Student: The target is the bacterial flagellar basal-body rod protein FlgC: MDRFSTLDAAASGMSANRMWLDIIAANMANAQTSVDPGEDGYRAQRPIFQAMVDEEMKVRGVTIDRFEQSQEDCRQEYIPGHKQADENGMVTFSNVNVMHEMADMLVAQRAFEANATVFESAKDGAMRLIQLLQA

The starting design is a 93-residue minibinder: MLTEEQKEILIESAEAQLKLAKLLYKYFKKQIKASKKSGDEEALEEYKEKMKELADKQKKVVEKIVESLPDSEELQKIYKKFKKVYKKMMKLL

This is the structural model for those sequences.
Amino acid sequence: MDRFSTLDAAASGMSANRMWLDIIAANMANAQTSVDPGEDGYRAQRPIFQAMVDEEMKVRGVTIDRFEQSQEDCRQEYIPGHKQADENGMVTFSNVNVMHEMADMLVAQRAFEANATVFESAKDGAMRLIQLLQA
Amino acid sequence: MLTEEQKEILIESAEAQLKLAKLLYKYFKKQIKASKKSGDEEALEEYKEKMKELADKQKKVVEKIVESLPDSEELQKIYKKFKKVYKKMMKLL
């Protein structure tokens, strides 16, 4: 039983990076989300990565174990006419830092590109071997 | 030969790229418009540069995904939609 091949390992990395990009997108979509008084604002989600291991405890790939919320304070703005302003005229927004999300996006894109390159190379190598064995 | 799970991962990855491209376009369109209105030329150029960097990286990733499964009608459909969003972002430059 082969739980991990080079193609499977690269695919797991691409899947984990896809999930990371989904988190980045969700955070960016909520960058300007405001909430009712007394409620906590939207908090940026962060992935926690986990190694995928086989029965022999060898690392064969990566996945996302869970998401954690950023601990930074949510943004407060003085907008006394806002529907969601509290008694002091303050509105609570998310703690999403768009520049941080863009930096994460670049990291995630570079990691995805590396996994995709490995994936394509492994596919090509397998095809070349099949052709040699059939010759 | 790709398993069905591997093919699905490629398709989902392309969909994630498209979703993010649409959000980036919306964000940068707003920031570029605001920077032009305020006359802040330094901010305008910074937003254009960042947008191009992100969009070009996405384009490379989507192209690699398509290369991995070139016969997929679903991937070709997603790629076509992605190229439209990419063109919209390039028009903001």

Where do they meet?

Tutor: The binder's first two helices lie along a mostly helical surface of FlgC. The target offers nonpolar patches around Met28, Met102 and Met105 and around Met14, Phe112 and Phe119, bordered by charged residues such as Arg18, Glu113 and Glu120. All structures and binding outcomes here are computational estimates, and none has been measured.

Student: What does Leu2→His + Leu54→Phe + Lys57→Glu do to the binder?

Tutor: It is expected to reduce affinity. His2 loses leucine's contact with target Phe119, while Phe54 keeps the same neighbors, target Met102, Met105 and Leu106. Glu57 replaces a salt bridge to target Glu113 with a pairing of like charges. That reversal is a plausible cost, but the substitutions cannot be judged separately.

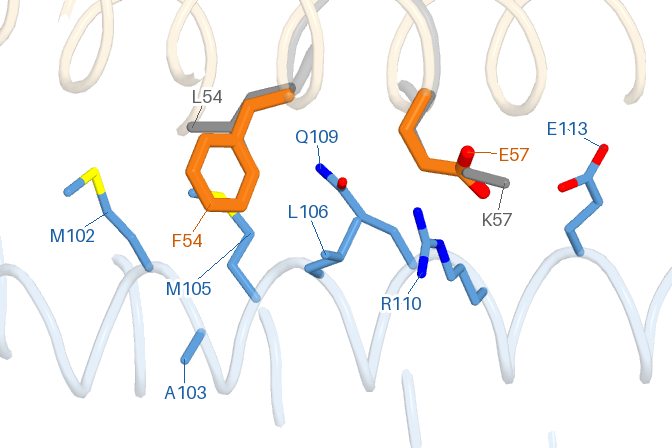
Leu54→Phe and Lys57→Glu near target Met102, Met105, Leu106 and Glu113, with old side chains gray, new ones orange and target residues blue. The close-ups each come from a single predicted structure, whose polar contacts are dashed; some don't hold up in repeat predictions, and the text doesn't count them.

Student: And Ala16→Leu?

Tutor: This variant is less likely to bind, by the model. Alanine only grazes target Arg18 and Asp22, whereas leucine presses against both and reaches Leu21. Added contact may not pay when it puts a greasy group beside charges.

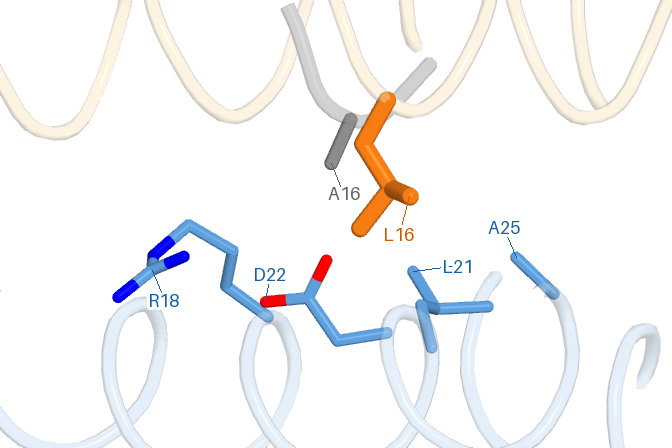
Ala16→Leu beside target Arg18, Leu21 and Asp22.

Student: How about Gln17→Arg + Lys50→Phe + Glu53→Lys?

Tutor: Predicted affinity falls sharply, and the model cannot place the binder reliably. Originally, Gln17 hydrogen-bonds to target Gln109, Glu53 rests against Leu106, and Lys50 brushes Met102 and Leu106. With no trustworthy new contacts, the cause stays open.

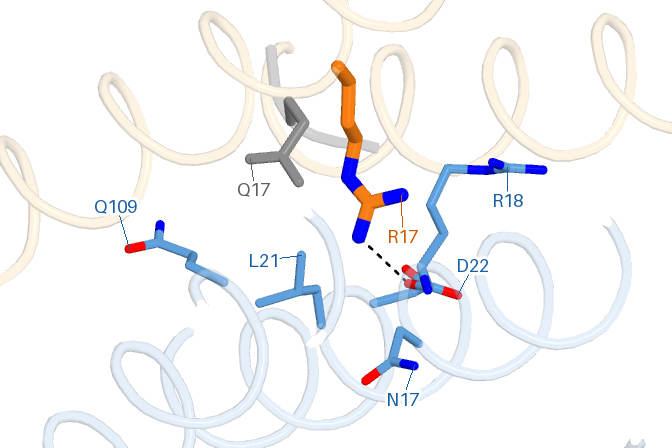
Gln17→Arg amid target Arg18, Leu21, Asp22 and Gln109.

Student: What about Ile9→Asn + Glu12→Asp + Gln17→Ala?

Tutor: Binding is much less likely, by the model, and again the binder's placement is uncertain. The substitutions remove an isoleucine lying against target Ala11, Met14 and Ser15, shorten the acid paired with Arg18, and delete the group that hydrogen-bonds to Gln109. This variant and the previous one both replace Gln17, which suggests it matters, though neither isolates it.

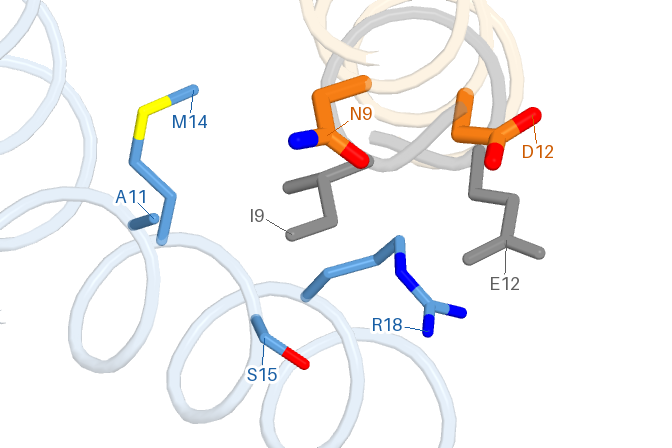
Ile9→Asn and Glu12→Asp facing target Ala11, Met14, Ser15 and Arg18.

Student: What happens with Ser68→Trp?

Tutor: Expected affinity is about the same. Serine hydrogen-bonds to target Glu120, with a backbone hydrogen bond to Lys123. Tryptophan instead covers target Met14, Ala116, Phe119 and Glu120, while binder Gln6, Ser13 and Lys64 lose contacts. The gains and losses may cancel.

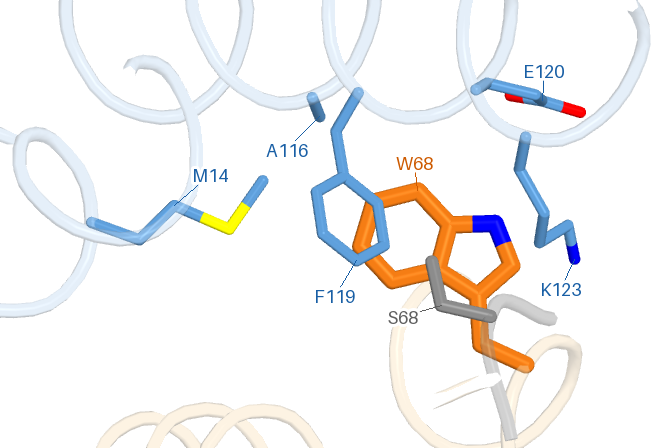
Ser68→Trp near target Met14, Ala116, Phe119 and Glu120.

Student: And Ser68→Arg?

Tutor: That is expected to reduce affinity. Arginine lies against target Ala116 and hydrogen-bonds to its backbone, but forms no salt bridge with Glu120. It seems to give up serine's bonds without gaining tryptophan's cover of Phe119.

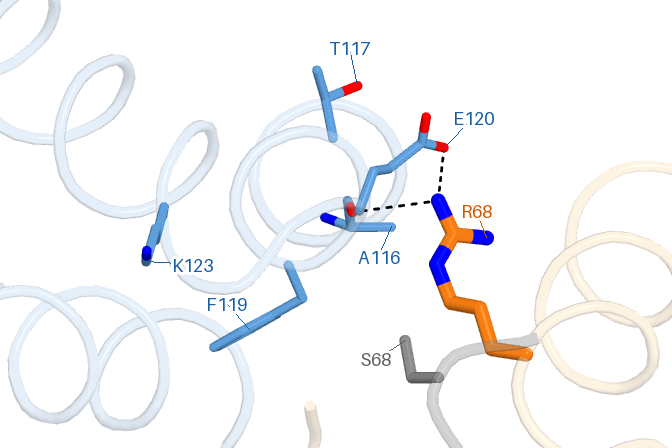
Ser68→Arg near target Ala116, Phe119, Glu120 and Lys123.

Student: What does Leu23→Ile do?

Tutor: It makes binding more likely, by the model, so this variant replaces the starting sequence as the working design. Isoleucine keeps leucine's contacts with target Ala25 and Ala29 and adds Met28. Branching closer to the backbone may suit this shallow nonpolar patch.

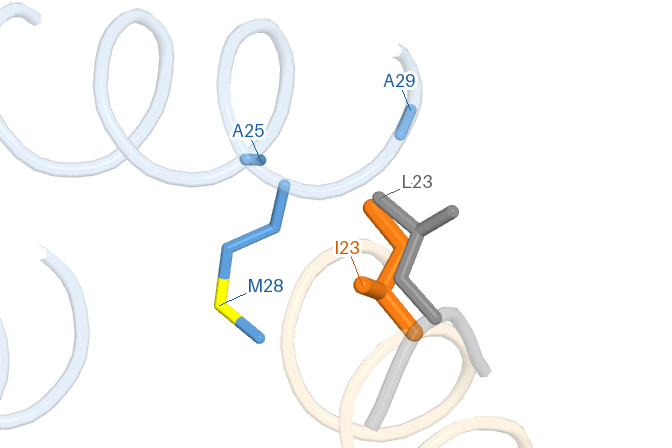
Leu23→Ile opposite target Ala25, Met28 and Ala29.

Student: On that background, what about Glu12→Gln + Tyr27→Met + Lys60→Asn?

Tutor: Lower affinity is expected. Gln12 still touches target Arg18 but has no salt bridge, and Asn60 trades a salt bridge with Glu113 for a hydrogen bond. Tyr27 spans target Met28, Val98 and Met102, whereas methionine reaches only Met28. Binder Ile23 and Phe28 also lose contacts there. Thinner packing on that patch could explain the result, though the charge changes may contribute.

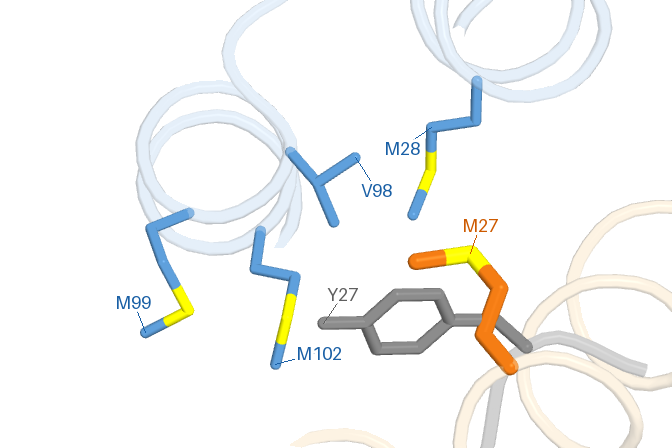
Tyr27→Met beside target Met28, Val98 and Met102.

Student: And Ile23→Val?

Tutor: Valine is expected to enhance affinity, and it enters the working design. It lets go of target Ala25 while keeping Met28 and Ala29. The contacts alone do not explain the gain, but both improvements here are consistent with a preference for a compact, beta-branched side chain.

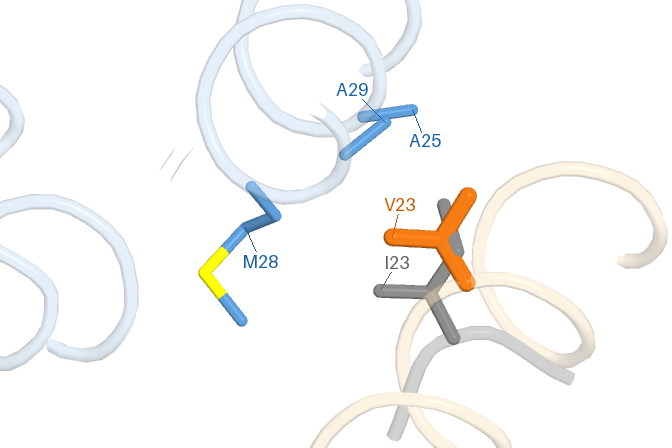
Ile23→Val opposite target Ala25, Met28 and Ala29.

Student: How does Leu24→Tyr fare?

Tutor: It is far less likely to bind, by the model. Both side chains meet target Met28 and Met105, so a change of partners is not the explanation. Perhaps the rigid ring and its hydroxyl fit poorly in a nonpolar space that leucine already fills.

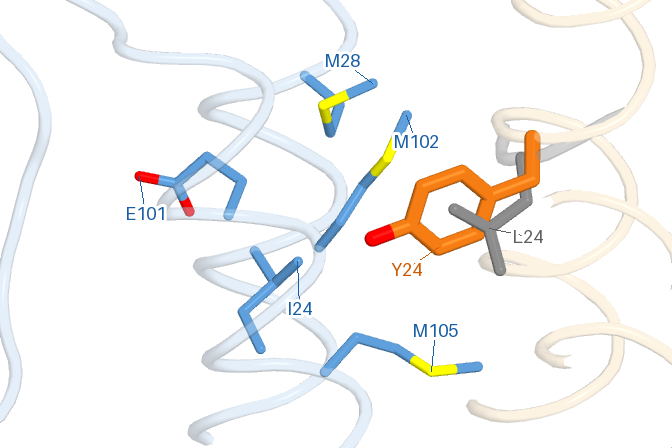
Leu24→Tyr near target Met28, Met102 and Met105.

Student: What about Lys19→Ala?

Tutor: The predicted chance of binding hardly moves, and Lys19 stays. Alanine loses the salt bridge to target Asp22 and has no lasting contact of its own. That ion pair apparently contributes little, as is common where water competes for the charges.

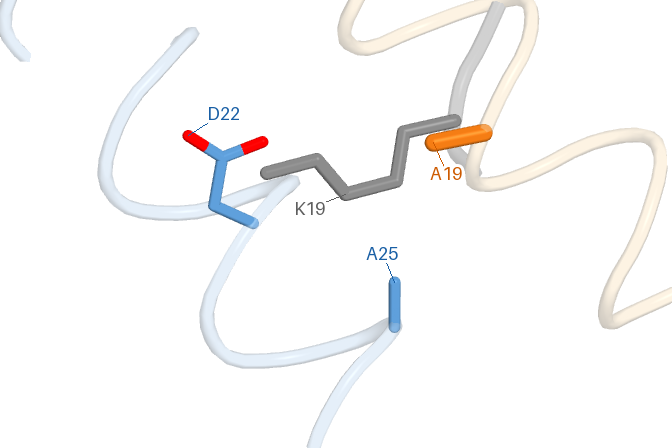
Lys19→Ala near target Asp22 and Ala25.

Student: And Leu20→Tyr?

Tutor: A large drop in affinity is expected. Leucine sits against target Ala25 and Met105, while tyrosine keeps Met105 and exchanges Ala25 for Leu21. Binder Val23, Lys50 and Lys57 lose their respective contacts with target Ala29, Met102 and Gln109. Losses across both helices suggest that the ring wedges the surfaces apart.

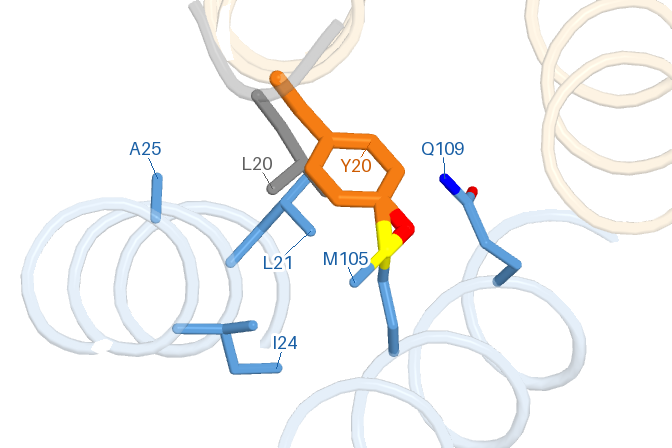
Leu20→Tyr among target Leu21, Ala25 and Met105.

Student: What does Ser13→Tyr do?

Tutor: By the model, it makes binding less likely. Serine touches target Phe112, and tyrosine adds Arg18 and Leu21. However, binder Gln17 loses its hydrogen bond to target Gln109, and binder Lys57 loses touch with that residue too. The bulk seems to disturb useful neighbors.

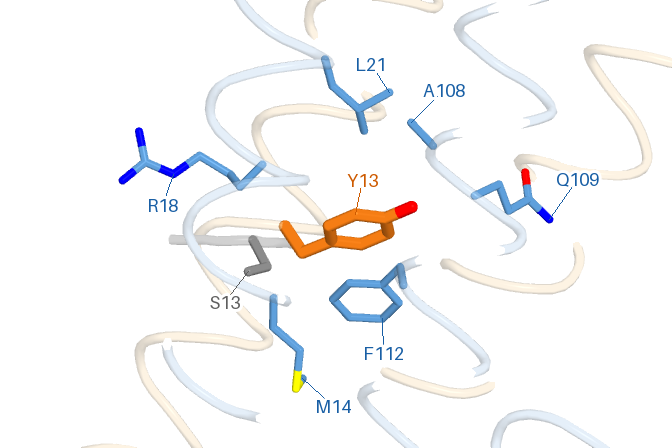
Ser13→Tyr near target Arg18, Leu21, Gln109 and Phe112.

Student: How about Met1→Gly + Glu67→Asp + Ser68→Leu?

Tutor: Together they are expected to enhance affinity, and all are carried into the working design. Ser68 by now only skims target Glu120 and Lys123, whereas leucine settles against Phe119 and Glu120. Gly1 faintly contacts target Met127, where methionine had no stable partner, and Asp67 loses glutamate's marginal contact with Glu120. Leucine may supply nonpolar cover without tryptophan's bulk or arginine's charge, but no variant tests it alone.

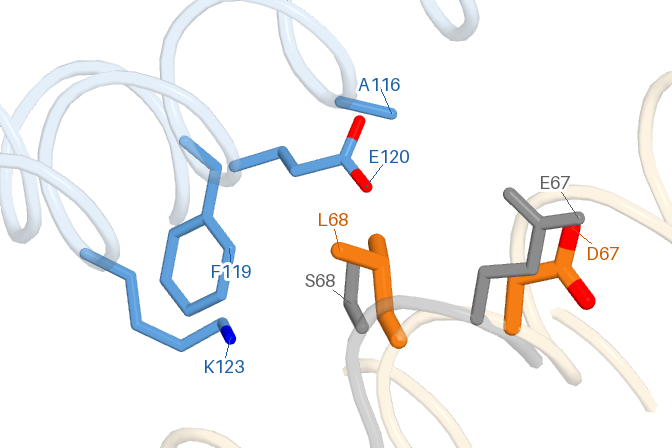
Ser68→Leu and Glu67→Asp near target Phe119, Glu120 and Lys123.

Student: And Glu12→Leu?

Tutor: Expected affinity is essentially unchanged, so Glu12 remains. Leucine lies along target Arg18 in place of the salt bridge, and contact with arginine's carbon chain may compensate. This also cautions against blaming position 12 for the earlier combined variants.

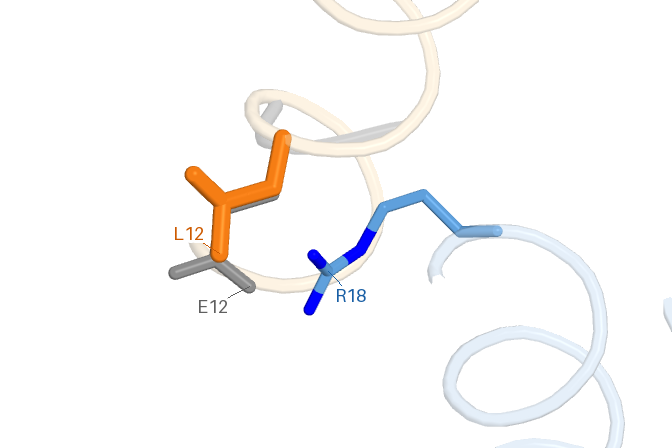
Glu12→Leu beside target Arg18.

Student: What happens with Gln6→Glu?

Tutor: It is about as likely to bind, by the model, and is not kept. Both residues rest on target Phe119, presumably helped by their similar shape. Binder Gly1 gains a backbone hydrogen bond to target Lys123, while binder Ile9 and Leu10 lose contact with Ser15 and Met14.

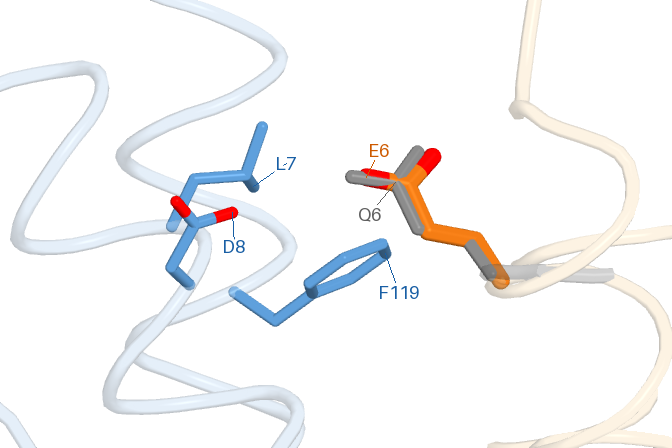
Gln6→Glu near target Leu7, Asp8 and Phe119.

Student: And Lys60→Arg?

Tutor: No real change in affinity is predicted, and lysine stays. In the working design it is only just within reach of target Glu113, and arginine makes no consistent contact. The position appears peripheral.

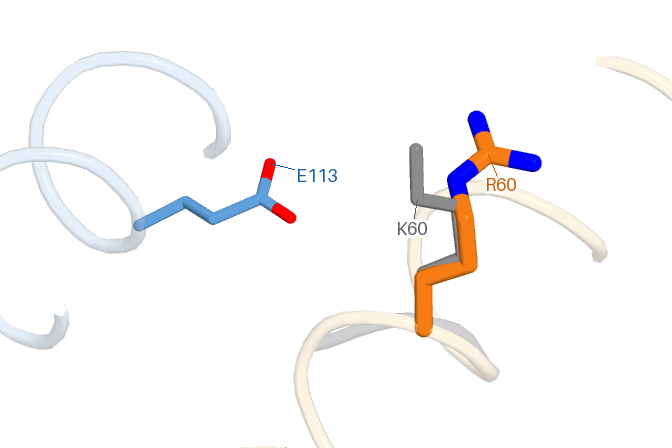
Lys60→Arg near target Glu113.

Student: Which design comes out best overall?

Tutor: The one carrying Met1→Gly + Leu23→Val + Glu67→Asp + Ser68→Leu. By the model, it is far more likely to bind than the starting design, and its interface is predicted with confidence.

Its sequence is: GLTEEQKEILIESAEAQLKLAKVLYKYFKKQIKASKKSGDEEALEEYKEKMKELADKQKKVVEKIVDLLPDSEELQKIYKKFKKVYKKMMKLL

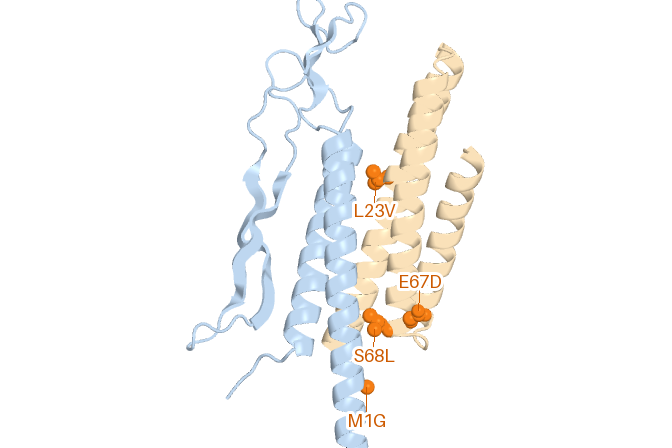
The final complex, with the target pale blue, the binder pale orange and side chains that differ from the start shown as orange spheres.

Student: So what does this target want from a binder?

Tutor: The predictions favor closely fitting nonpolar side chains over the target's Met28, Met102 and Met105 patch. That means leucines at binder positions 20 and 24 and a small, beta-branched residue at 23, with Tyr27, Phe28 and Leu54 completing the cover. At the other end, binder Ile9 and Leu10 meet target Ala11 and Met14, Val61 and Ile65 meet Phe112, and Leu2 and Leu68 meet Phe119. Most of these were never changed alone, so their roles are inferred largely from the modelled structure.

Among polar contacts, the predictions favor keeping binder Gln17 bonded to target Gln109 and Lys57 paired with Glu113, though that evidence comes from combined variants. Binder positions 6, 12, 19 and 60 each tolerate the single substitution tested there. The predictions argue against tyrosine at 20 or 24 above all, and against added bulk at 13 or 16 or arginine at 68. On this surface, a side chain that fits without displacing its neighbors appears to count for more than one that simply touches more of the target.